The target is an Hpt domain-containing protein from Azospirillaceae.

Target sequence: MTAHPETENWQLEDTPVLDRGVLTAHMNDLGVDLVRQIAEKYLEDAPSSVAAVQAALEAQDLPLLQRLIHRLGGGAQTVGLAALSAQAKKAEHALRQGQSEEGLREATRLLARVNSDLKALEEFRAGLKG

Starting minibinder: MSKVRKKFKELIEIFKKIAKKISNEDEILSMLDYFEDLVFDDNYDEKFFKITLKFLFSIFRRIIRRFLRRR

Predicted complex (target, then binder):
Amino acid sequence: MTAHPETENWQLEDTPVLDRGVLTAHMNDLGVDLVRQIAEKYLEDAPSSVAAVQAALEAQDLPLLQRLIHRLGGGAQTVGLAALSAQAKKAEHALRQGQSEEGLREATRLLARVNSDLKALEEFRAGLKG
Amino acid sequence: MSKVRKKFKELIEIFKKIAKKISNEDEILSMLDYFEDLVFDDNYDEKFFKITLKFLFSIFRRIIRRFLRRR
């Protein structure tokens, strides 16, 4: 059951769950308080966003699924959730190319990781001073 | 506030055009789409409009800096 070695995680181009460099650059430009507020907004919206993605996946509503994944991934990119953003791009790319089975598979993988990735952002946000 | 949101839409479309010409990176365009969705969300909080603008200009400044460094 432990078929998740560290080498398999960084096979995704060594993409971290949370890109602290992105967040540090934002904080240097804009201040910690403003970055905290954006992270809080993404986290606040996340349960509804994830539920909507899951519902679209179960309904196999591929156009809606693509649109919802695009939004989830764009926010992930903004708040430094690099691994989540990369997974969303894989799913969105497959759906945009008409590769329905691959797109559904990648969307399932997106949903499988999303809560863990969001927890990492929440822990980062909770540790911010400001 | 429909007038403010309309001006924001015009601004973000200009940013998208410039981003496509300078970098054409999906990451930047995805972030711009996300911020547009935030501003036009039914649950829109007006304080987020100012925050969104600051983020957009920060992102755009970085795109320009990277482009000029290449030249």
């Amino acid at each position: 059951m432990t078929a998740h070695p560290e080498t398999e995680n960084w096979q995704l181009e060594d993409t971290p769950v949370l890109d602290r460099g992105v967040l540090t650059a934002h904080m240097n430009d804009l201040g910690v308080d403003l970055v905290r507020q954006i992270a809080e907004k993404y986290l606040e919206d996340a349960p509804s966003s994830v539920a909507a993605v899951q519902a679209a996946l179960e309904a196999q509503d591929l156009p809606l699924l693509q649109r919802l994944i695009h939004r989830l991934g764009g926010g992930a990119q903004t708040v430094g959730l690099a691994a989540l953003s990369a997974q969303a791009k894989k799913a969105e790319h497959a759906l945009r190319q008409g590769q329905s089975e691959e797109g559904l598979r990648e969307a399932t993988r997106l949903l499988a990781r999303v809560n863990s990735d969001l927890k990492a952002l929440e822990e980062f946000r909770a540790g911010l001073k400001g | 506030m429909s007038k403010v949101r309309k001006k924001f839409k015009e601004l973000i479309e200009i940013f998208k055009k410039i981003a496509k010409k300078i970098s054409n990176e999906d990451e930047i365009l995805s972030m711009l789409d996300y911020f547009e969705d935030l501003v036009f969300d039914d649950n829109y909080d007006e304080k987020f409009f100012k925050i969104t603008l600051k983020f957009l200009f920060s992102i755009f400044r970085r795109i320009i800096r990277r482009f000029l460094r290449r030249r």

Every structure and binding outcome here comes from prediction, and none has been measured.

Candidate 1 is S23G/M31Q/D37F. In the starting binder, loop residue S23 has no lasting contact, while on helix 2, M31 rests against target Q77 and T78, and D37 against target R71. The calculation favors this set, and it becomes the current lead. Q31 meets target G74 and Q77 and hydrogen-bonds to T78, F37 lies against target R71, and G23 stays out of contact. Binder I59 also picks up target H26. The new hydrogen bond plausibly contributes, though the three mutations cannot be separated.

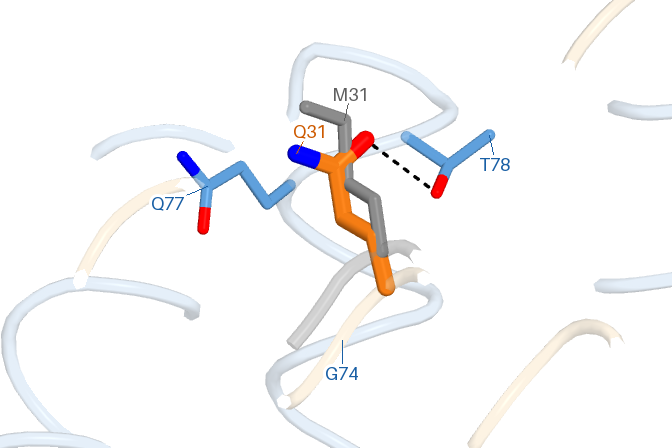
M31Q beside target G74, Q77 and T78, with the old side chain in gray, the new one in orange and target residues in blue. Each close-up shows one of several predicted models, with close polar atoms joined by dashes; a bond that most other predictions lack is treated as absent in the text.

Candidate 2, D26M/E27D, changes the loop before helix 2, where D26 grazes target K89 and E27 makes a backbone hydrogen bond with target Q77. The modelled interaction gets weaker. D27 trades that bond for a salt bridge to target K89, and M26 only brushes target K89 and R96. The cost may come from that trade or from leaving a greasy methionine mostly exposed.

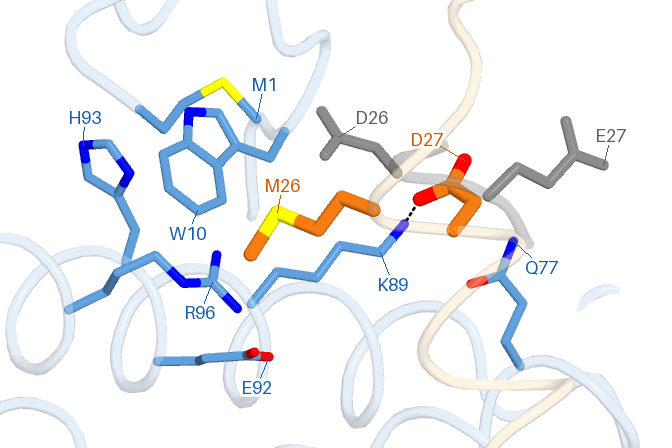
D26M/E27D with nearby target residues, including Q77, K89 and R96.

Candidate 3 puts F48Y/R61L on helix 3. Binder F48 leans on target K41, and R61 forms a salt bridge with target D29. The pair is expected to hurt. Y48 keeps the same partner, but L61 has no stable contact, so the lost charge pair is the likelier cause.

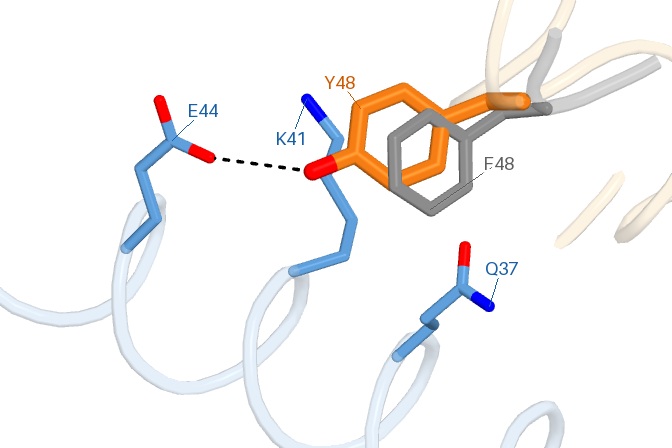
F48Y near target Q37, K41 and E44.

Candidate 4 is D42N/K47H/I51L. Binder D42 has no regular partner, K47 just reaches target Q37, and I51 sits against target L34 and Q37. The calculation shows no real preference, so the current lead stays. N42 and H47 hydrogen-bond to target D45 and Q37 respectively, and L51 adds target I38. Surface hydrogen bonds compete with water, which may be why the extra contacts bring no net gain.

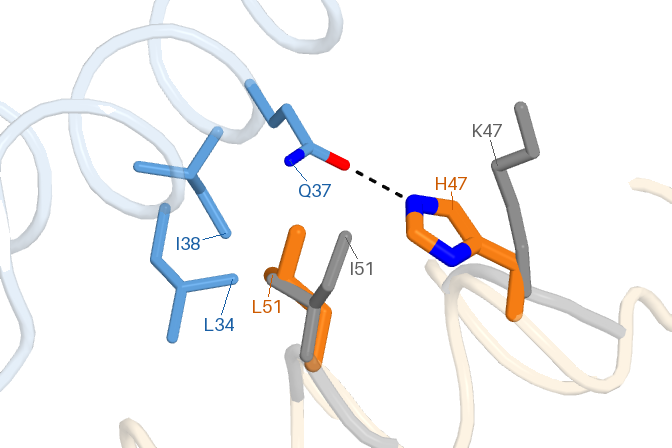
I51L and K47H alongside target L34, Q37 and I38.

In candidate 5, E27N/S30A, the residues replaced are E27, with its backbone bond to target Q77, and S30, which touches target H70. The modelled interaction is essentially unchanged. N27 only skims target Q77 and K89, and A30 does the same with target H70 and G74. Neither old side chain seems to contribute much.

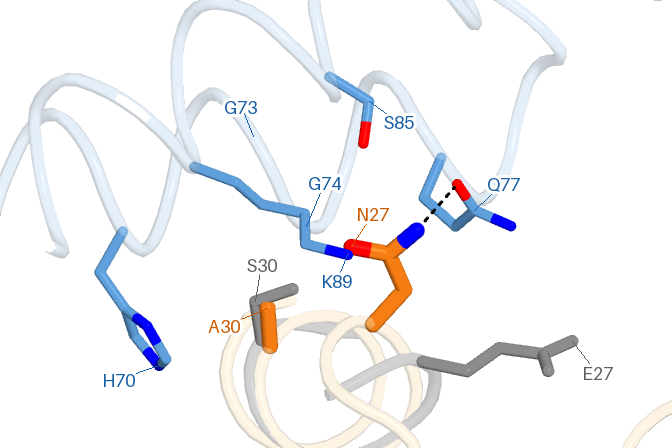
E27N/S30A facing target H70, G74, Q77 and K89.

Candidate 6, F37M/K54H, swaps the ring lying on target R71 and the lysine lying along target L34. It is disfavored by the calculation. M37 hardly reaches target R71, and H54 shifts to target L30. Looser packing at either site could be responsible.

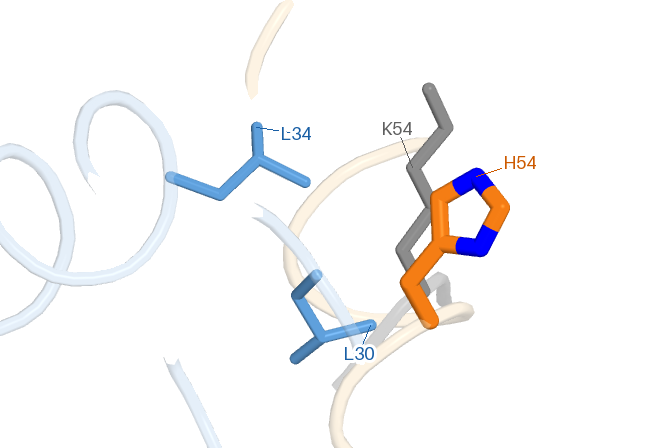
K54H next to target L30 and L34.

Candidate 7 is E27L/F35N/K47H. In the current lead, E27 has its backbone bond to target Q77, F35 presses on target T78, and K47 grazes target Q37. The modelled interaction gets much weaker. L27 rests on target Q77 and H47 hydrogen-bonds to target Q37, but N35 nearly loses target T78. Binder L38 gains target D45, while F55 loses target V35. Since K47H was tolerated in candidate 4, replacing the F35 ring with a small polar group is the main suspect, although E27L may share the blame.

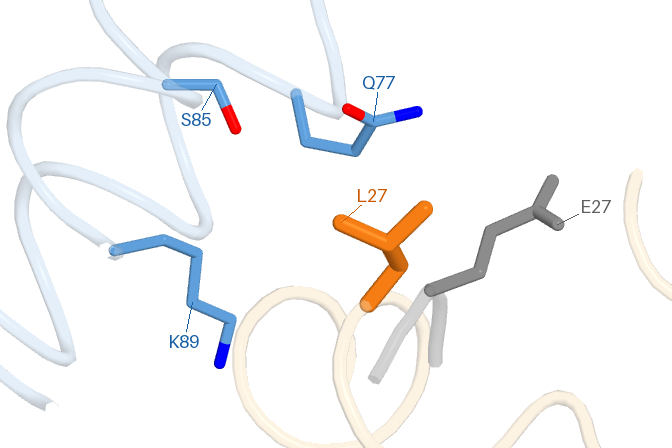
E27L with target Q77, S85 and K89.

Candidate 8, E27K/F55W, changes the same loop position along with F55, which nestles among target H26, L30, L34, V35 and I38. The calculation disfavors it. W55 keeps target L30 and I38 and reaches T78, but gives up the rest, while K27 lies against target Q77. Binder Q31 still touches target T78 without the hydrogen bond, and R62 loses target A25. Tryptophan may be too bulky to sit as phenylalanine does.

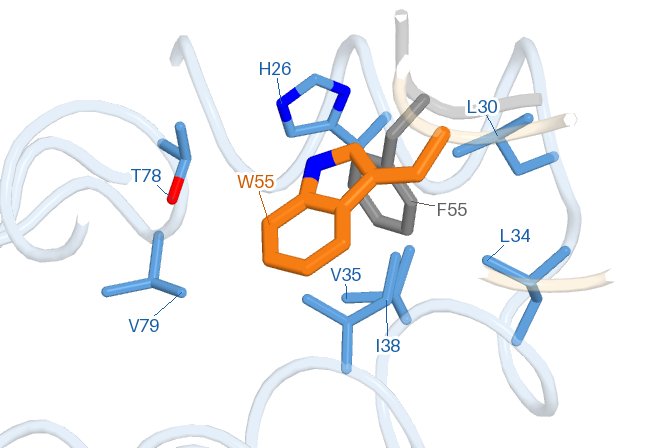
F55W among target H26, L30, L34, V35, I38 and T78.

Candidate 9 is E27D/F48I/S58A. Beforehand, E27 has the backbone bond to target Q77, F48 contacts target K41, and S58 touches target L30 and hydrogen-bonds to D29. Together these are expected to help, and all three carry into the current lead. D27 forms a salt bridge with target K89, I48 stays on target K41, and A58 keeps target L30 without the hydrogen bond. Alanine may suit that nonpolar neighbor. The same salt bridge appeared in the disfavored candidate 2, so it does not guarantee a gain.

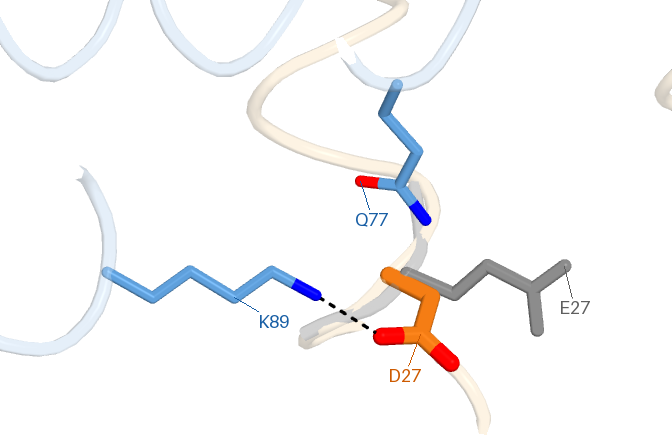
E27D beside target Q77 and K89.

Candidate 10 is F37L/I48L/R62Y. Binder F37 and I48 rest on target R71 and K41 respectively. R62 touches target A25 and H26, hydrogen-bonds to that histidine and pairs with the charge of target D29. This set is strongly disfavored by the calculation. Both leucines keep their partners, but Y62 holds on to nothing, and binder I59 loses target H26. The loss of the arginine's network is the most likely explanation.

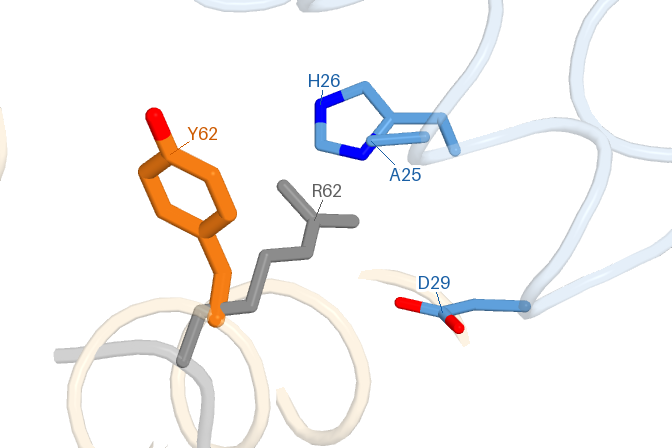
R62Y opposite target A25, H26 and D29.

Candidate 11, S30N/R62Y, replaces that arginine again, along with S30, which now only brushes target H70 and G74. The modelled interaction weakens. N30 settles on target H70, Y62 again finds no stable partner, and the Q31 hydrogen bond to target T78 becomes a simple contact. Two setbacks sharing R62Y suggest that the arginine matters, though neither tests it alone.

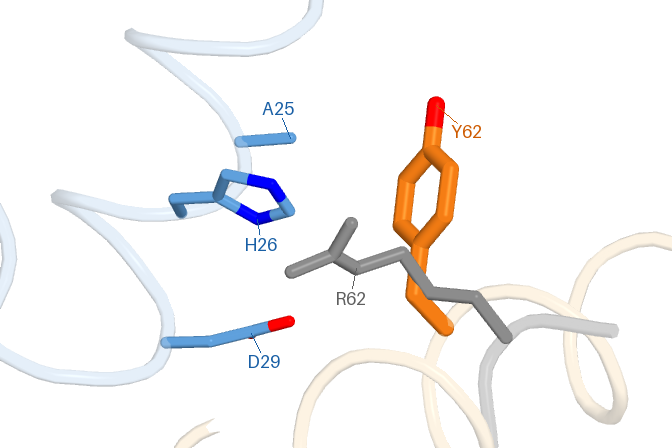
R62Y in this candidate, with target A25, H26 and D29.

Candidate 12, D27N/I64V, neutralizes the aspartate paired with target K89 and trims an isoleucine outside the interface. It is expected to make little difference. N27 hydrogen-bonds to target K89 and makes a backbone bond with target Q77. V64 stays out of contact, and binder R62 loses its packing against target H26. Hydrogen bonds can apparently stand in for this salt bridge.

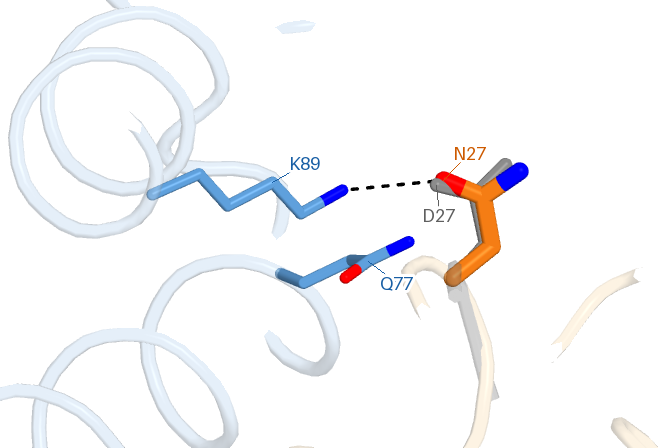
D27N near target Q77 and K89.

Candidate 13 is L29M/Y34I/A58G. Binder L29 grazes target H70, Y34 lies against target Y42, G74 and G75, and A58 touches target L30. The calculation disfavors it heavily and finds no reliable bound arrangement, so new contacts cannot be assigned. Glycines leave a bare stretch of helix that a flat ring can cover, and branched isoleucine probably fits it poorly. Glycine at binder position 58 could also destabilize helix 3.

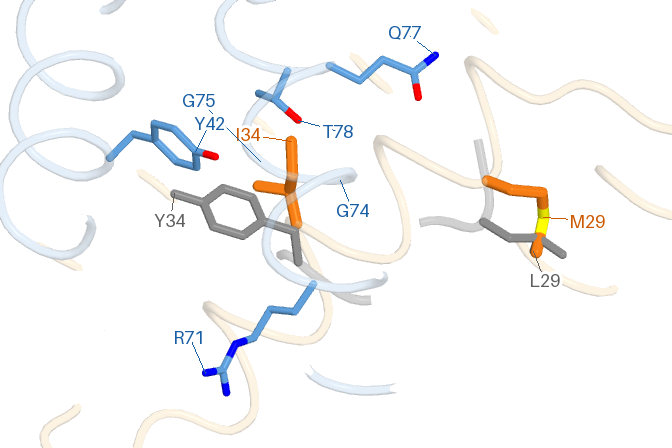
Y34I and L29M overlaid on the earlier design's pose, near target Y42, R71, G74 and G75.

Candidate 14 is K47N/F55L/R62K. In the current lead, K47 hydrogen-bonds to target Q37, F55 fills the patch around target L30 and I38, and R62 engages target A25, H26 and D29. These mutations are expected to hurt. N47 keeps its bond, but L55 touches only target L34, I38 and T78. K62 makes no lasting contact, and binder I59 loses target H26. Positive charge alone seems unable to replace arginine's guanidinium group, and the smaller side chain at 55 may add to the cost.

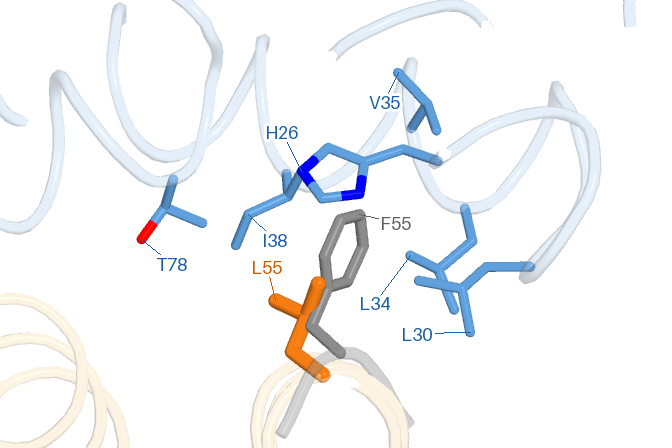
F55L among target H26, L30, L34, V35, I38 and T78.

Candidate 15, F37D/A58V, restores the starting aspartate where F37 meets target R71 and enlarges the alanine on target L30. The modelled interaction holds about level, and the current lead is kept. D37 forms a salt bridge with target R71, and V58 touches target D29 and L30. Elsewhere, binder D41 pairs with target K41, R62 bonds to the backbone of target A25, and F55 exchanges target L34 for T78. Charge pairing may serve as well as a ring at 37, which cautions against crediting D37F for candidate 1.

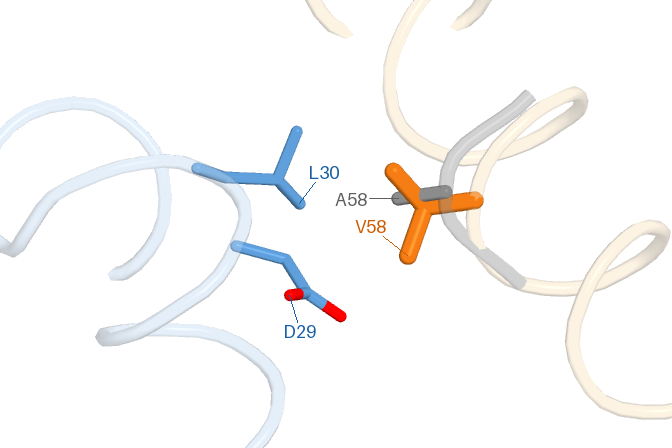
A58V against target D29 and L30.

Candidate 16 is Y34L/K54E/F55L. Binder Y34 covers target Y42, G74 and G75, K54 runs along target L34, and F55 occupies the neighboring hydrophobic patch. The combination is expected to hurt badly. No trustworthy pose emerges, leaving no new contacts to interpret. As in candidate 13, the failure accompanies removal of Y34, which points toward that ring without isolating it.

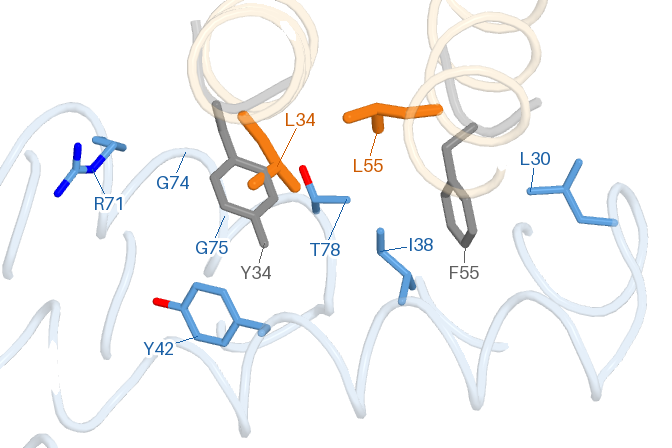
F55L and Y34L overlaid on the earlier design's pose, with target L30, I38, Y42, G74 and G75.

Candidate 17, D27K/I51Q, reverses the charge paired with target K89 and replaces the isoleucine resting on target Q37 and I38. The modelled interaction becomes far weaker. K27 lies on target Q77 with no salt bridge, Q51 hydrogen-bonds to target Q37 but leaves I38, and binder F55 gains target T78. Repulsion from target K89 and lost hydrophobic cover are both plausible causes.

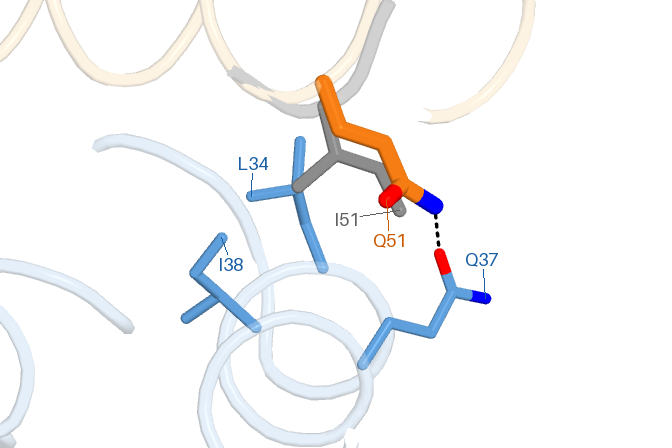
I51Q beside target L34, Q37 and I38.

Candidate 18 is D27Y/S30A, starting from the D27 salt bridge to target K89 and the light touch of S30 on target H70 and G74. The calculation strongly favors it, and it becomes the current lead. Y27 lies against target G73, A88, K89 and E92 and hydrogen-bonds to that glutamate. A30 sits on target H70, and binder D41 gains a salt bridge to target K41. Because S30A was part of the neutral candidate 5, the tyrosine probably supplies most of the gain by covering surface the aspartate did not reach.

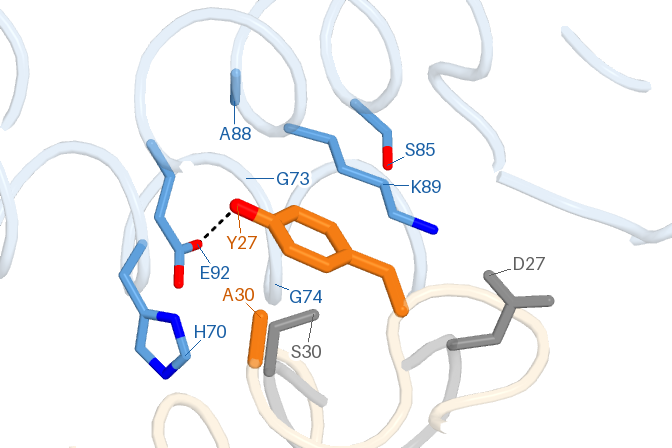
D27Y/S30A with target H70, G73, A88, K89 and E92.

Candidate 18 is the best design overall, with a confidently predicted interface and a much stronger modelled interaction than the start. It carries S23G/E27Y/S30A/M31Q/D37F/F48I/S58A.

Final sequence: MSKVRKKFKELIEIFKKIAKKIGNEDYILAQLDYFEFLVFDDNYDEKIFKITLKFLFAIFRRIIRRFLRRR

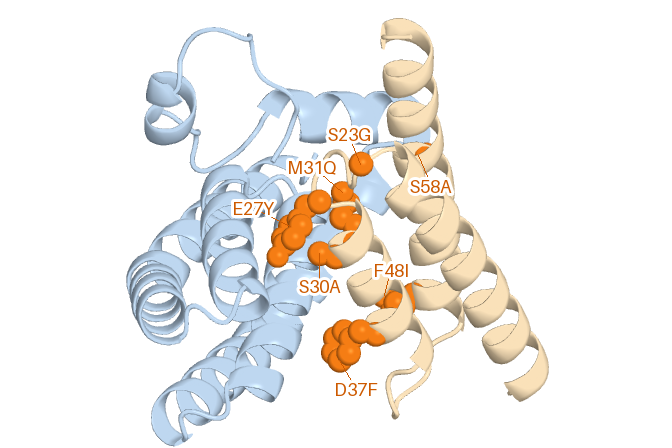
The whole final complex, with the target in pale blue, the binder in pale orange and side chains that differ from the start as orange spheres.

For this target, the predictions favor well-fitted aromatic rings backed by a few specific polar contacts, though each position's role is inferred from mutations made in groups. On the binder's loop and helix 2, that means tyrosine at 27 reaching target A88, K89 and E92, tyrosine at 34 over target G74 and G75, and phenylalanine at 35 with glutamine at 31 against target T78. On helix 3, they favor phenylalanine at 55 in the patch around target L30 and I38, an aliphatic residue at 51, and arginines at 61 and 62 near target D29.

There appears to be more freedom at binder 37 (phenylalanine or aspartate) and 58 (alanine or valine). The predictions argue against stripping the rings from 34 or 35, resizing 55, making 51 polar, placing lysine at 27, or replacing either arginine, even with lysine in the case of R62.